Side-chain swaps in a minibinder against ribosomal protein uS7c

The starting design is a 63-residue, three-helix minibinder that lies against the helices and N-terminal loop of its target, small ribosomal subunit protein uS7c from Helicosporidium sp. subsp. Simulium jonesii.

Target: MKNLIKNKIKLSTYNITLIEHFIRFLIKGWKKKKAINLLSLSLNYIALTINKDPISTLEMAVRYTIPVYLEVTPSIITNENKTLWHKRFICKSSKVRTFQAIKWIIKAAKEKKDKSLYIHLAKEIVDASRNSGKAVKYKEQMENKLKLAQLHM

Starting design: SAMAYITNLKILFFIAALSARSPDLQEIARELARENAEELERRGVMSVEEGMQIFNDQVEANQ

In silico complex, binder last:
């Protein structure tokens, strides 16, 4: 029993950063404890009910959901003399692209309301870890916009 | 079941260790771990002191 709890875990800087940002995107207002508990329950569900390693599953879920390019709305940045008729796609840093992946996973989980949010978050993480689910579809939809934007007349 | 609380305590070790650069998140994870250890004590699995020592050892091992 206690030996299962004491297992030593090798940590990477990437996994440290990933978990911290996941929690911070889950925070609503000043409810940090709720956000940590939500993520804890989701990872627990993956471990006990789905029978997968929760940390590696979360890492793979984010990896499959990371986009190559991000859509930018240029007019919001400067609205003095700019025209709002062009969509732009730019290659952002790895950090910004990772944040977008996390946002899509959380967004997809929140769209289902028939069960507890932690169950939907767990299921979305597992789906994304096998390159499927709504979060990966959001990524694919944005990348399809890039393909269409590259087509010229 | 007691297994759910044990697994949740293990996950909270991971969260606390992975939040090493965020003392506010680490302290909250510790608080949640204490709540789980209190339930494990009520169920006769371990004392709160035992659970929190295991938690702290895991966090220290990853700092």
């Amino acid at each position: 029993m206690k030996n299962l709890i004491k297992n030593k875990i090798k940590l990477s800087t990437y996994n440290i950063t990933l978990i911290e940002h996941f929690i911070r995107f889950l925070i609503k207002g000043w409810k940090k404890k709720k956000a940590i508990n939500l993520l804890s329950l989701s990872l627990n569900y993956i471990a006990l009910t789905i029978n997968k390693d929760p940390i590696s599953t979360l890492e793979m879920a984010v990896r499959y959901t990371i986009p190559v390019y991000l859509e930018v709305t240029p007019s919001i940045i400067t609205n003095e003399n700019k025209t709002l008729w062009h969509k732009r796609f730019i290659c952002k840093s790895s950090k910004v692209r990772t944040f977008q992946a996390i946002k899509w996973i959380i967004k997809a989980a929140k769209e289902k309301k028939d069960k507890s949010l932690y169950i939907h978050l767990a299921k979305e993480i597992v789906d994304a870890s096998r390159n499927s689910g709504k979060a990966v579809k959001y990524k694919e939809q944005m990348e399809n916009k890039l393909k269409l934007a590259q087509l010229h007349m | 079941s007691a297994m759910a609380y044990i697994t949740n305590l293990k996950i909270l070790f991971f969260i606390a260790a992975l939040s090493a650069r965020s003392p506010d998140l680490q302290e909250i994870a510790r608080e949640l771990a204490r709540e789980n250890a209190e339930e494990l004590e009520r169920r006769g699995v371990m004392s709160v002191e035992e659970g929190m020592q295991i938690f702290n050892d895991q966090v220290e091992a990853n700092q």

The binder's first helix runs past target Ile19, Ser40, Leu43 and Asn44. Its second covers target Ile36 and offers acidic groups to Arg24, Lys32 and Lys33, while its third meets the N-terminal loop. All structures here are computed, so every effect on binding is a prediction, not a measurement. Each variant is compared with the working design, the best one so far.

1. What does Q58R do in the third helix, where binder Gln58 grazes target Asn7, Lys8 and Ile9? It is expected to hurt, so the starting design stays. Arginine only brushes Asn7 and Ile9, and binder Phe14 loses its packing against Ile9. A positive charge may be unwelcome beside this lysine-rich loop.

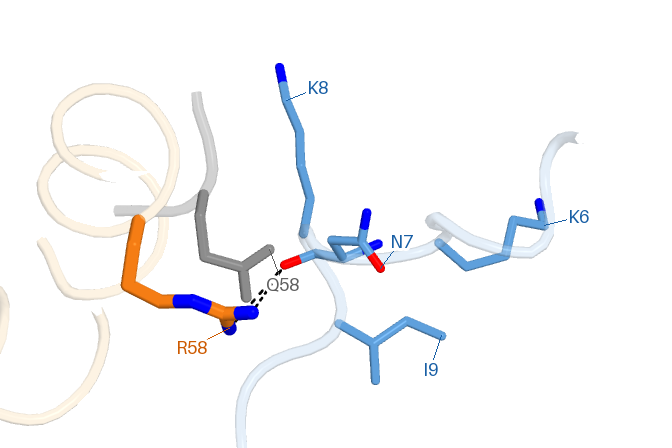
Q58R with target Lys6 through Ile9, showing the old side chain in gray, the new one in orange and target residues in blue. Throughout, dashed lines are the polar contacts of just the one model drawn; the discussion ignores those that don't recur across predictions.

2. Binder Leu18 rests on target Leu11, Asn15, Ile16 and Ile19, while binder Ser19 hardly reaches target Ile19, Glu20 and Ile23. How does L18A+S19L fare? The pair is expected to help and enters the working design. Alanine keeps target Ile16 and Ile19, and the new leucine lies against Glu20, Ile23 and Ile36. Covering those isoleucines plausibly matters, though neither swap is tested alone.

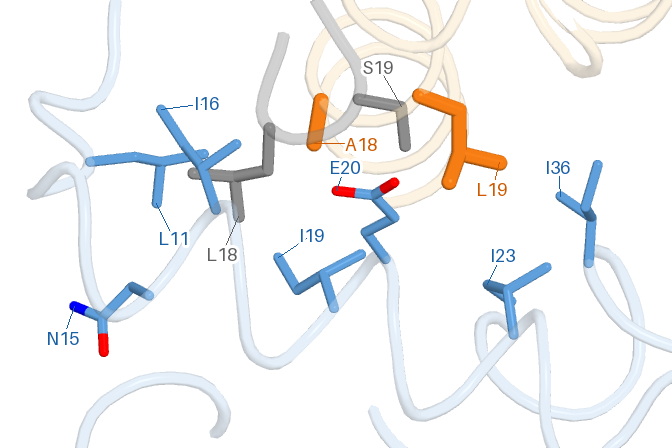
L18A+S19L with target Leu11, Ile16, Ile19, Glu20, Ile23 and Ile36.

3. Does I15L matter in the first helix, where binder Ile15 touches target Leu39, Ser40 and Leu43? Little change is expected, and isoleucine stays. Leucine keeps these partners and adds target Ile19, while binder Ala18 loses target Ile16. The equally sized side chains seem to fill the space comparably.

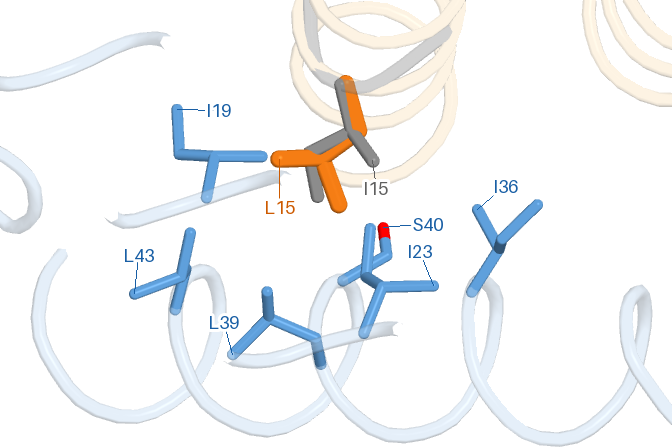
I15L with target Ile19, Leu39, Ser40 and Leu43.

4. Binder Ile6 contacts target Met1 and Ile5, and binder Ile11 sits on target Ser40, Leu43 and Asn44. What follows from I6S+I11R? This variant is expected to hurt badly and is dropped. It has no reliable modeled placement, so new contacts cannot be read. Replacing hydrophobic packing with polar and charged groups may unseat the first helix, but either swap could be responsible.

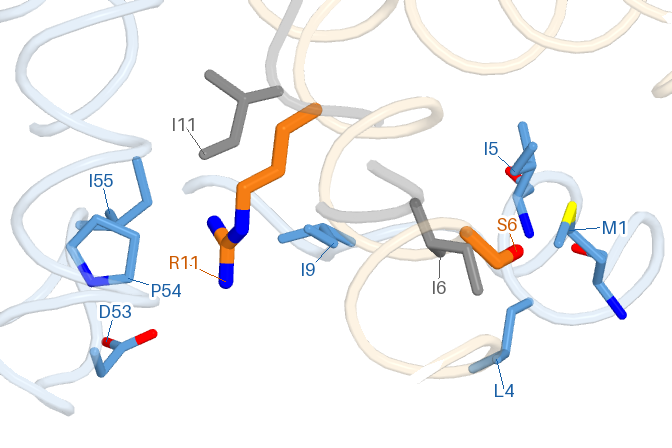
I6S+I11R laid onto the earlier design's pose, with target Met1, Ile5, Ile9, Pro54 and Ile55.

5. What about F14I, which replaces a first-helix ring lying against target Lys8 and Ile9? The swap is expected to help and is carried forward. Isoleucine touches target Ile9 and Leu11, suggesting that a branched aliphatic chain nests between these hydrophobic loop residues better than a flat ring does.

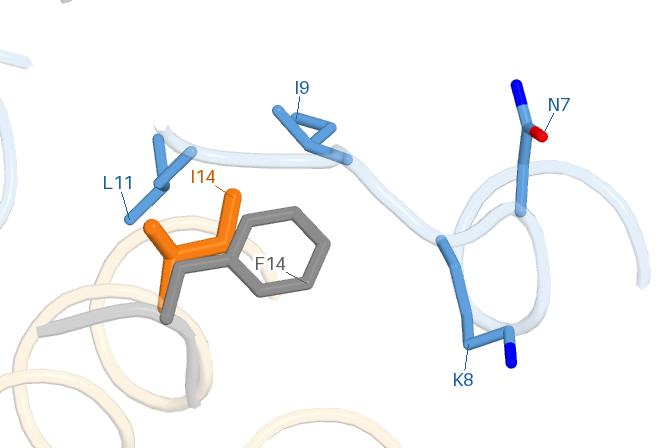
F14I with target Asn7, Lys8, Ile9 and Leu11.

6. In the second helix, binder Ile28 leans on target Lys33. How does I28D compare? It is expected to hurt greatly, and isoleucine remains. Aspartate forms a salt bridge with target Lys32 but gives up the Lys33 packing. An exposed charge pair probably cannot repay the lost nonpolar contact, and aspartate is also a poor helix former.

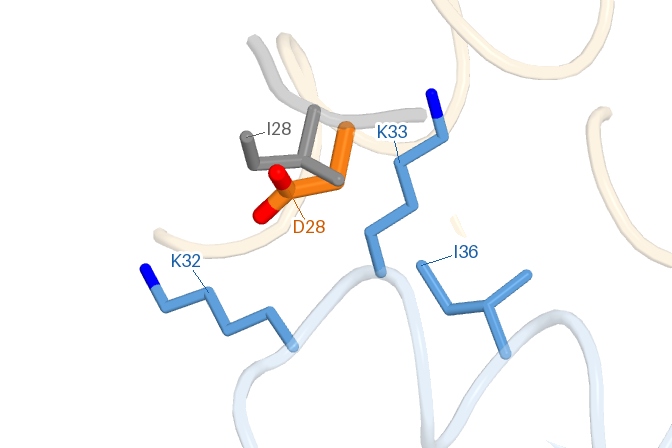
I28D with target Lys32, Lys33 and Ile36.

7. Binder Ile15 now meets target Ile19, Leu39, Ser40 and Leu43. What happens with I15V? The working design takes this swap, which is expected to help. Valine only skims target Ile19, Ile23, Ile36, Ser40 and Leu43. Among other shifts, binder Lys10 gains a hydrogen bond to the target Asn7 backbone, while binder Asn8 loses its bond to Ser40. A side chain smaller than isoleucine or leucine may let the helix settle more comfortably.

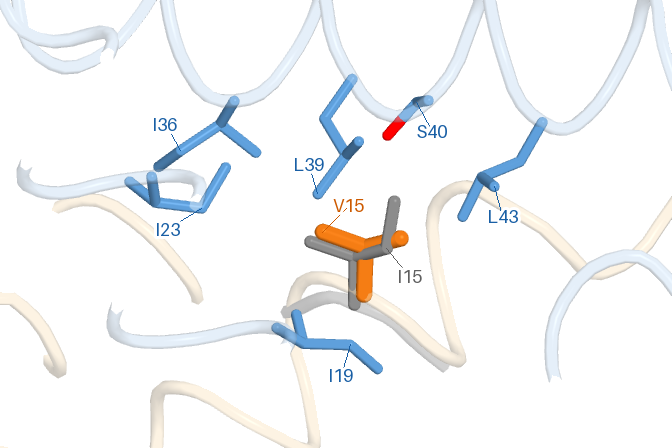
I15V with target Ile19, Ile23, Ile36, Leu39, Ser40 and Leu43.

8. What does L19M change where binder Leu19 covers target Glu20, Ile23 and Ile36? Methionine is expected to hurt, so leucine is kept. The new chain holds the same partners and adds target Ile19, but binder Ala18 and Leu25 lose target Ile16 and Arg24, respectively. Its greater length may disturb the neighboring packing.

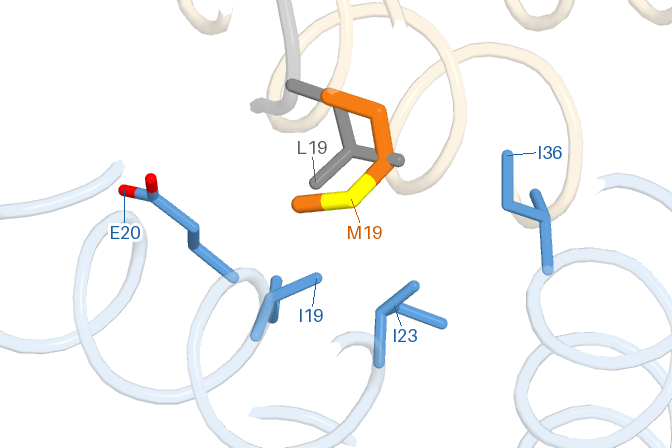
L19M with target Ile19, Glu20, Ile23 and Ile36.

9. How does I11F play out, given that binder Ile11 rests on target Ser40, Leu43 and Asn44? Predicted binding is about the same, and isoleucine stays. The ring keeps those contacts and extends to target Ala47 and Pro54, while binder Lys10 loses its bond to target Asn7. The site apparently accepts extra hydrophobic bulk without rewarding it.

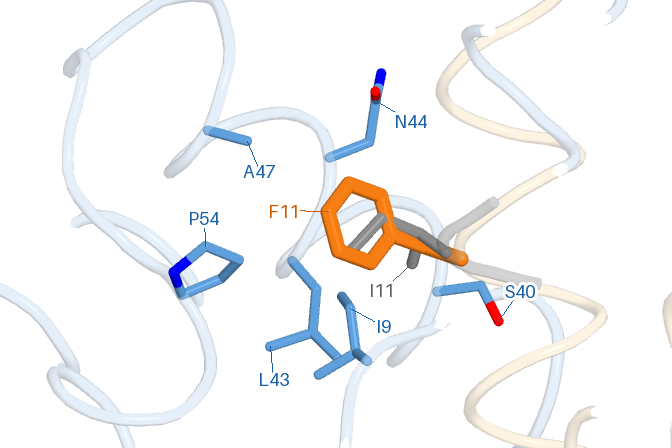
I11F with target Ser40, Leu43, Asn44, Ala47 and Pro54.

10. Binder Ile28 now lies along target Lys32 and Lys33. What is the effect of I28W? The swap is expected to hurt severely and is set aside. No dependable bound arrangement emerges, leaving no contacts to interpret. Taken with the aspartate variant, this suggests a need for a nonpolar side chain of moderate size.

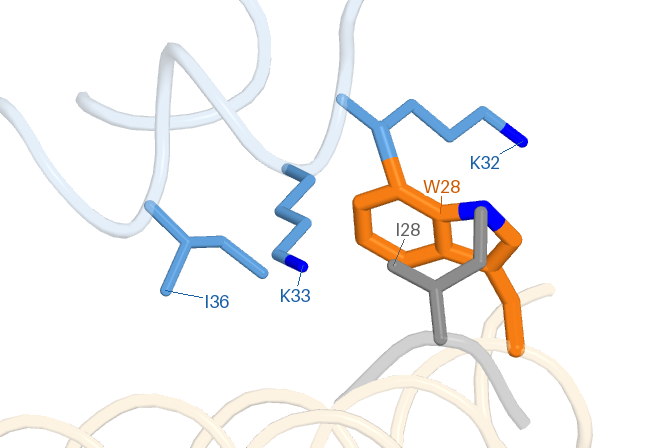
I28W with target Lys32, Lys33 and Ile36.

11. What comes of F13G, at a first-helix position where binder Phe13 now has no lasting target contact? It is expected to help and joins the working design. Glycine makes no steady contact either. Elsewhere, binder Ala4 gains a backbone hydrogen bond to target Asn44 and binder Thr7 meets target Leu48, while binder Ile14 loses target Ile9. The effect may be indirect, as the contacts do not clearly explain it.

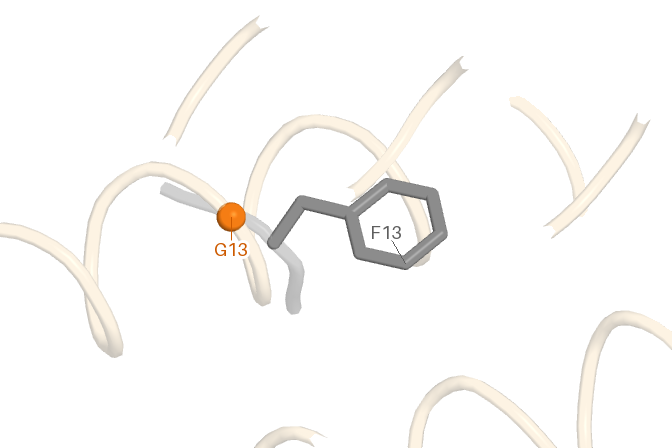
F13G, with no target residue near enough to be drawn.

12. Binder Ala4 bonds to target Asn44 through its backbone. What does A4W do? It is expected to make little difference, so alanine stays. Tryptophan preserves the bond and spreads over target Leu41, Asn44, Tyr45, Leu48 and Tyr118. Why this wider coverage brings no predicted gain is unclear.

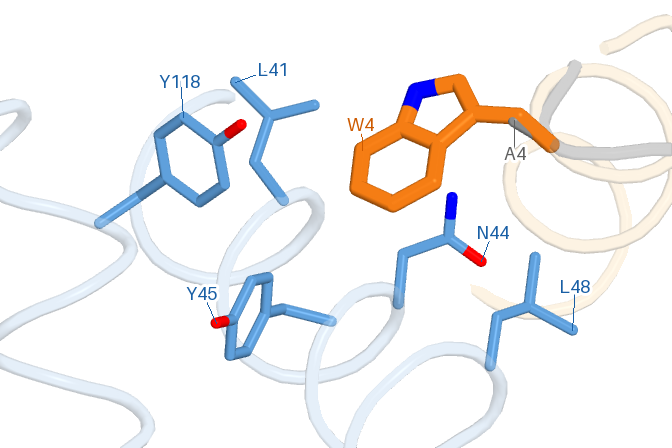
A4W with target Leu41, Asn44, Tyr45, Leu48 and Tyr118.

13. Does E35D matter in the second helix, where binder Glu35 forms a salt bridge with target Lys33? No real change is expected, and glutamate is retained. Aspartate makes the same bridge, so either length of acid appears to reach the flexible lysine.

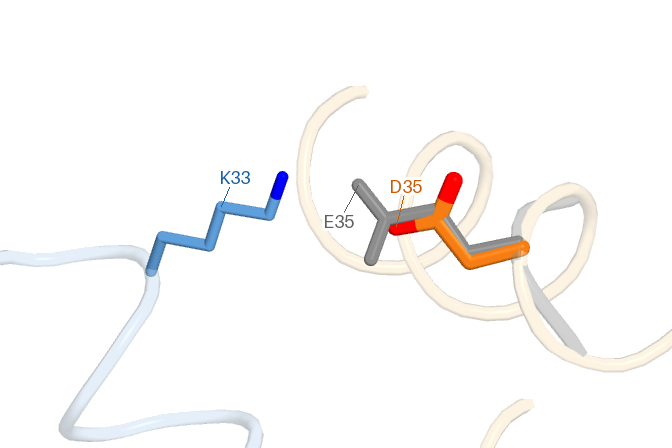
E35D with target Lys33.

14. In the loop after the first helix, binder Arg21 pairs its charge with target Glu20. How does R21K fare? It is expected neither to help nor to hurt, and arginine remains. Lysine holds no persistent target contact, which suggests that the salt bridge contributes little.

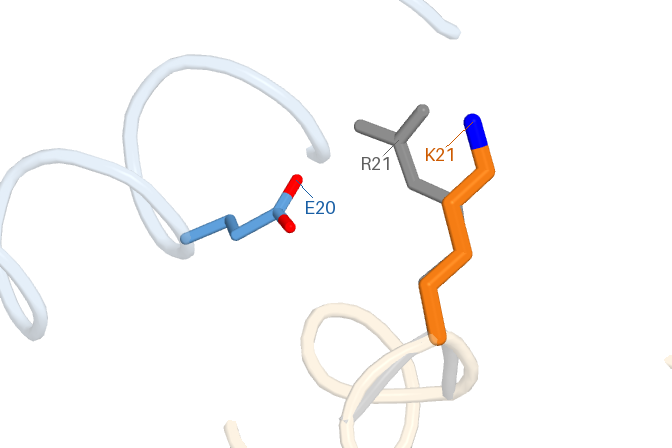
R21K with target Glu20.

15. What about L12I, where binder Leu12 presses on target Ser40? Expected binding holds level, leaving leucine in place. Isoleucine only brushes Ser40, and the second helix sheds some packing against target Lys33 and Ile36. Close contact with this small polar residue seems dispensable here.

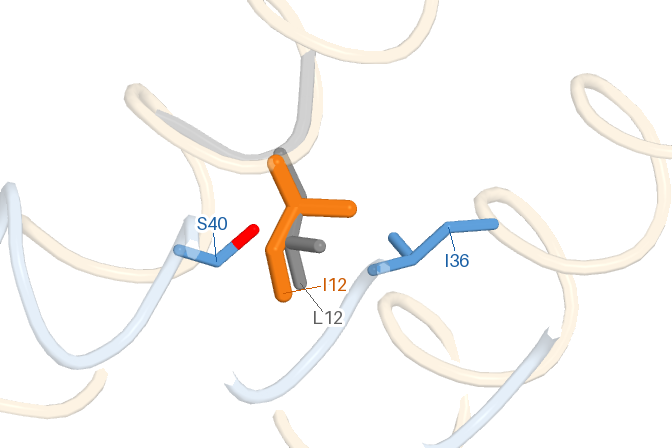
L12I with target Ile36 and Ser40.

16. Binder Leu19 covers target Glu20, Ile23 and Ile36, while binder Gln58 now touches target Asn7 and hydrogen-bonds to the backbone of Lys6, Asn7 and Ile9. What does L19S+Q58T do? Together the swaps are expected to hurt, and neither is kept. Serine scarcely reaches Ile23, and threonine has no steady partner. Both look too short for the earlier contacts, though their shares of the loss cannot be separated.

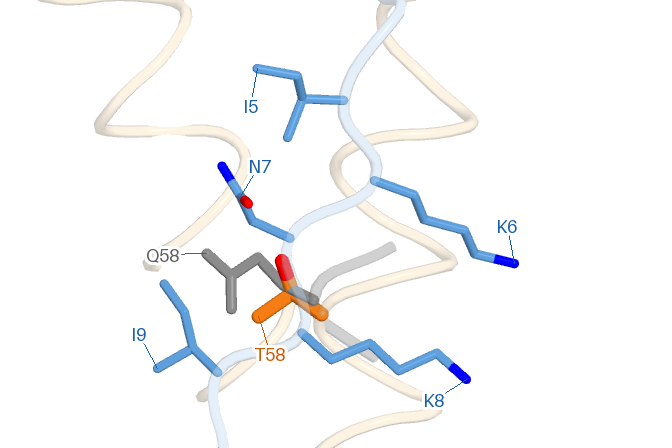
Q58T with target Ile5 through Ile9.

17. Binder Asn8, in the first helix, lightly touches target Ser40, Leu41 and Asn44. How does N8K compare? The predicted effect is neutral, so asparagine stays. Lysine hydrogen-bonds to target Asn37, lies against Leu41 and bonds to Asn44 through its own backbone. The cost of ordering a long chain may offset these gains.

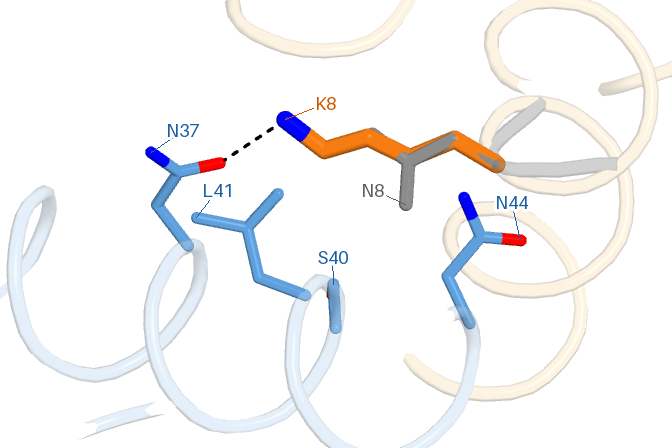
N8K with target Asn37, Ser40, Leu41 and Asn44.

18. What does N8Q make of the same loose contact with target Ser40, Leu41 and Asn44? Again little change is expected, and the working design stands. Glutamine packs against Ser40 and Asn44 and hydrogen-bonds to the latter, perhaps merely replacing bonds to water.

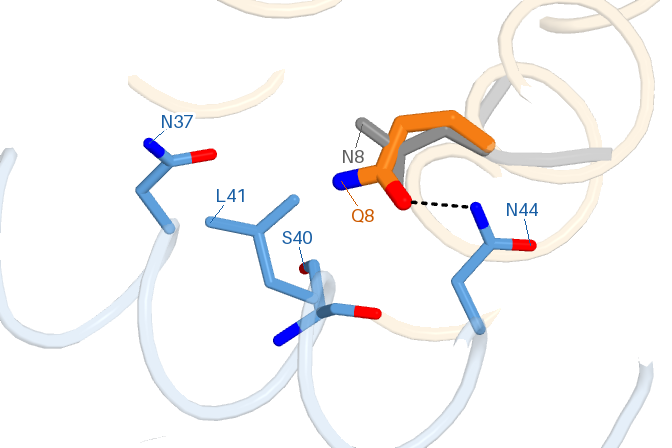
N8Q with target Asn37, Ser40, Leu41 and Asn44.

19. In the third helix, binder Asp57 rests against target Lys8. Does D57N alter anything? Binding is expected to stay much the same, and aspartate is kept. Asparagine makes the same contact, implying that the negative charge matters little there.

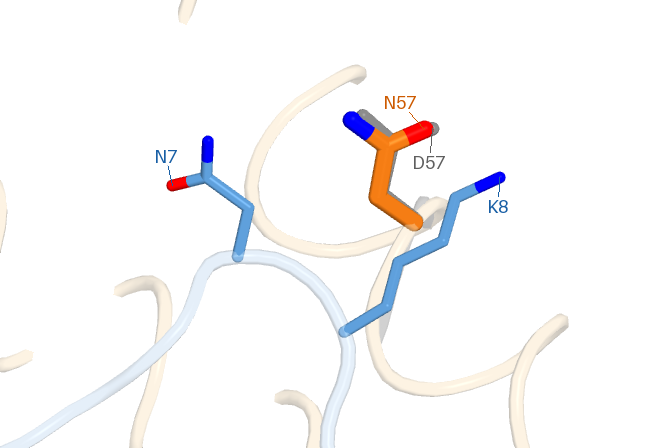
D57N with target Asn7 and Lys8.

The best design overall carries F13G+F14I+I15V+L18A+S19L, a combination expected to help greatly relative to the start.

Final design: SAMAYITNLKILGIVAAALARSPDLQEIARELARENAEELERRGVMSVEEGMQIFNDQVEANQ

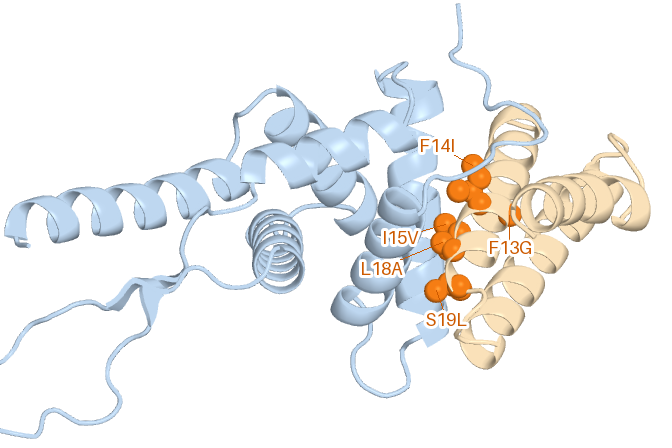
The whole final complex, with the target in pale blue, the binder in pale orange and side chains that differ from the start as orange spheres.

Against this target, the predictions favor a first helix with a compact hydrophobic face. Binder position 11 takes isoleucine or phenylalanine against target Leu43, and position 14 prefers isoleucine to phenylalanine beside target Leu11. Valine suits position 15, near target Ile19 and Ile23. Alanine at 18 is favored together with leucine at 19, which covers target Ile23 and Ile36. Glycine is preferred to phenylalanine at 13, for reasons that remain unclear.

In the second helix, the predictions favor isoleucine at binder position 28, against target Lys32, Lys33 and Ile36, and accept either acid at 35. In the third, binder Gln58 and Asn62 offer neutral amides to the backbone of the target's N-terminal loop, although position 62 is never varied.

The predictions argue against aspartate or tryptophan at binder position 28, methionine at 19, arginine at 58, and the pairs I6S+I11R and L19S+Q58T. Added contacts at positions 4, 8 and 11 bring no clear expected benefit, so a comfortable fit appears to count for more than touching as much of the target as possible.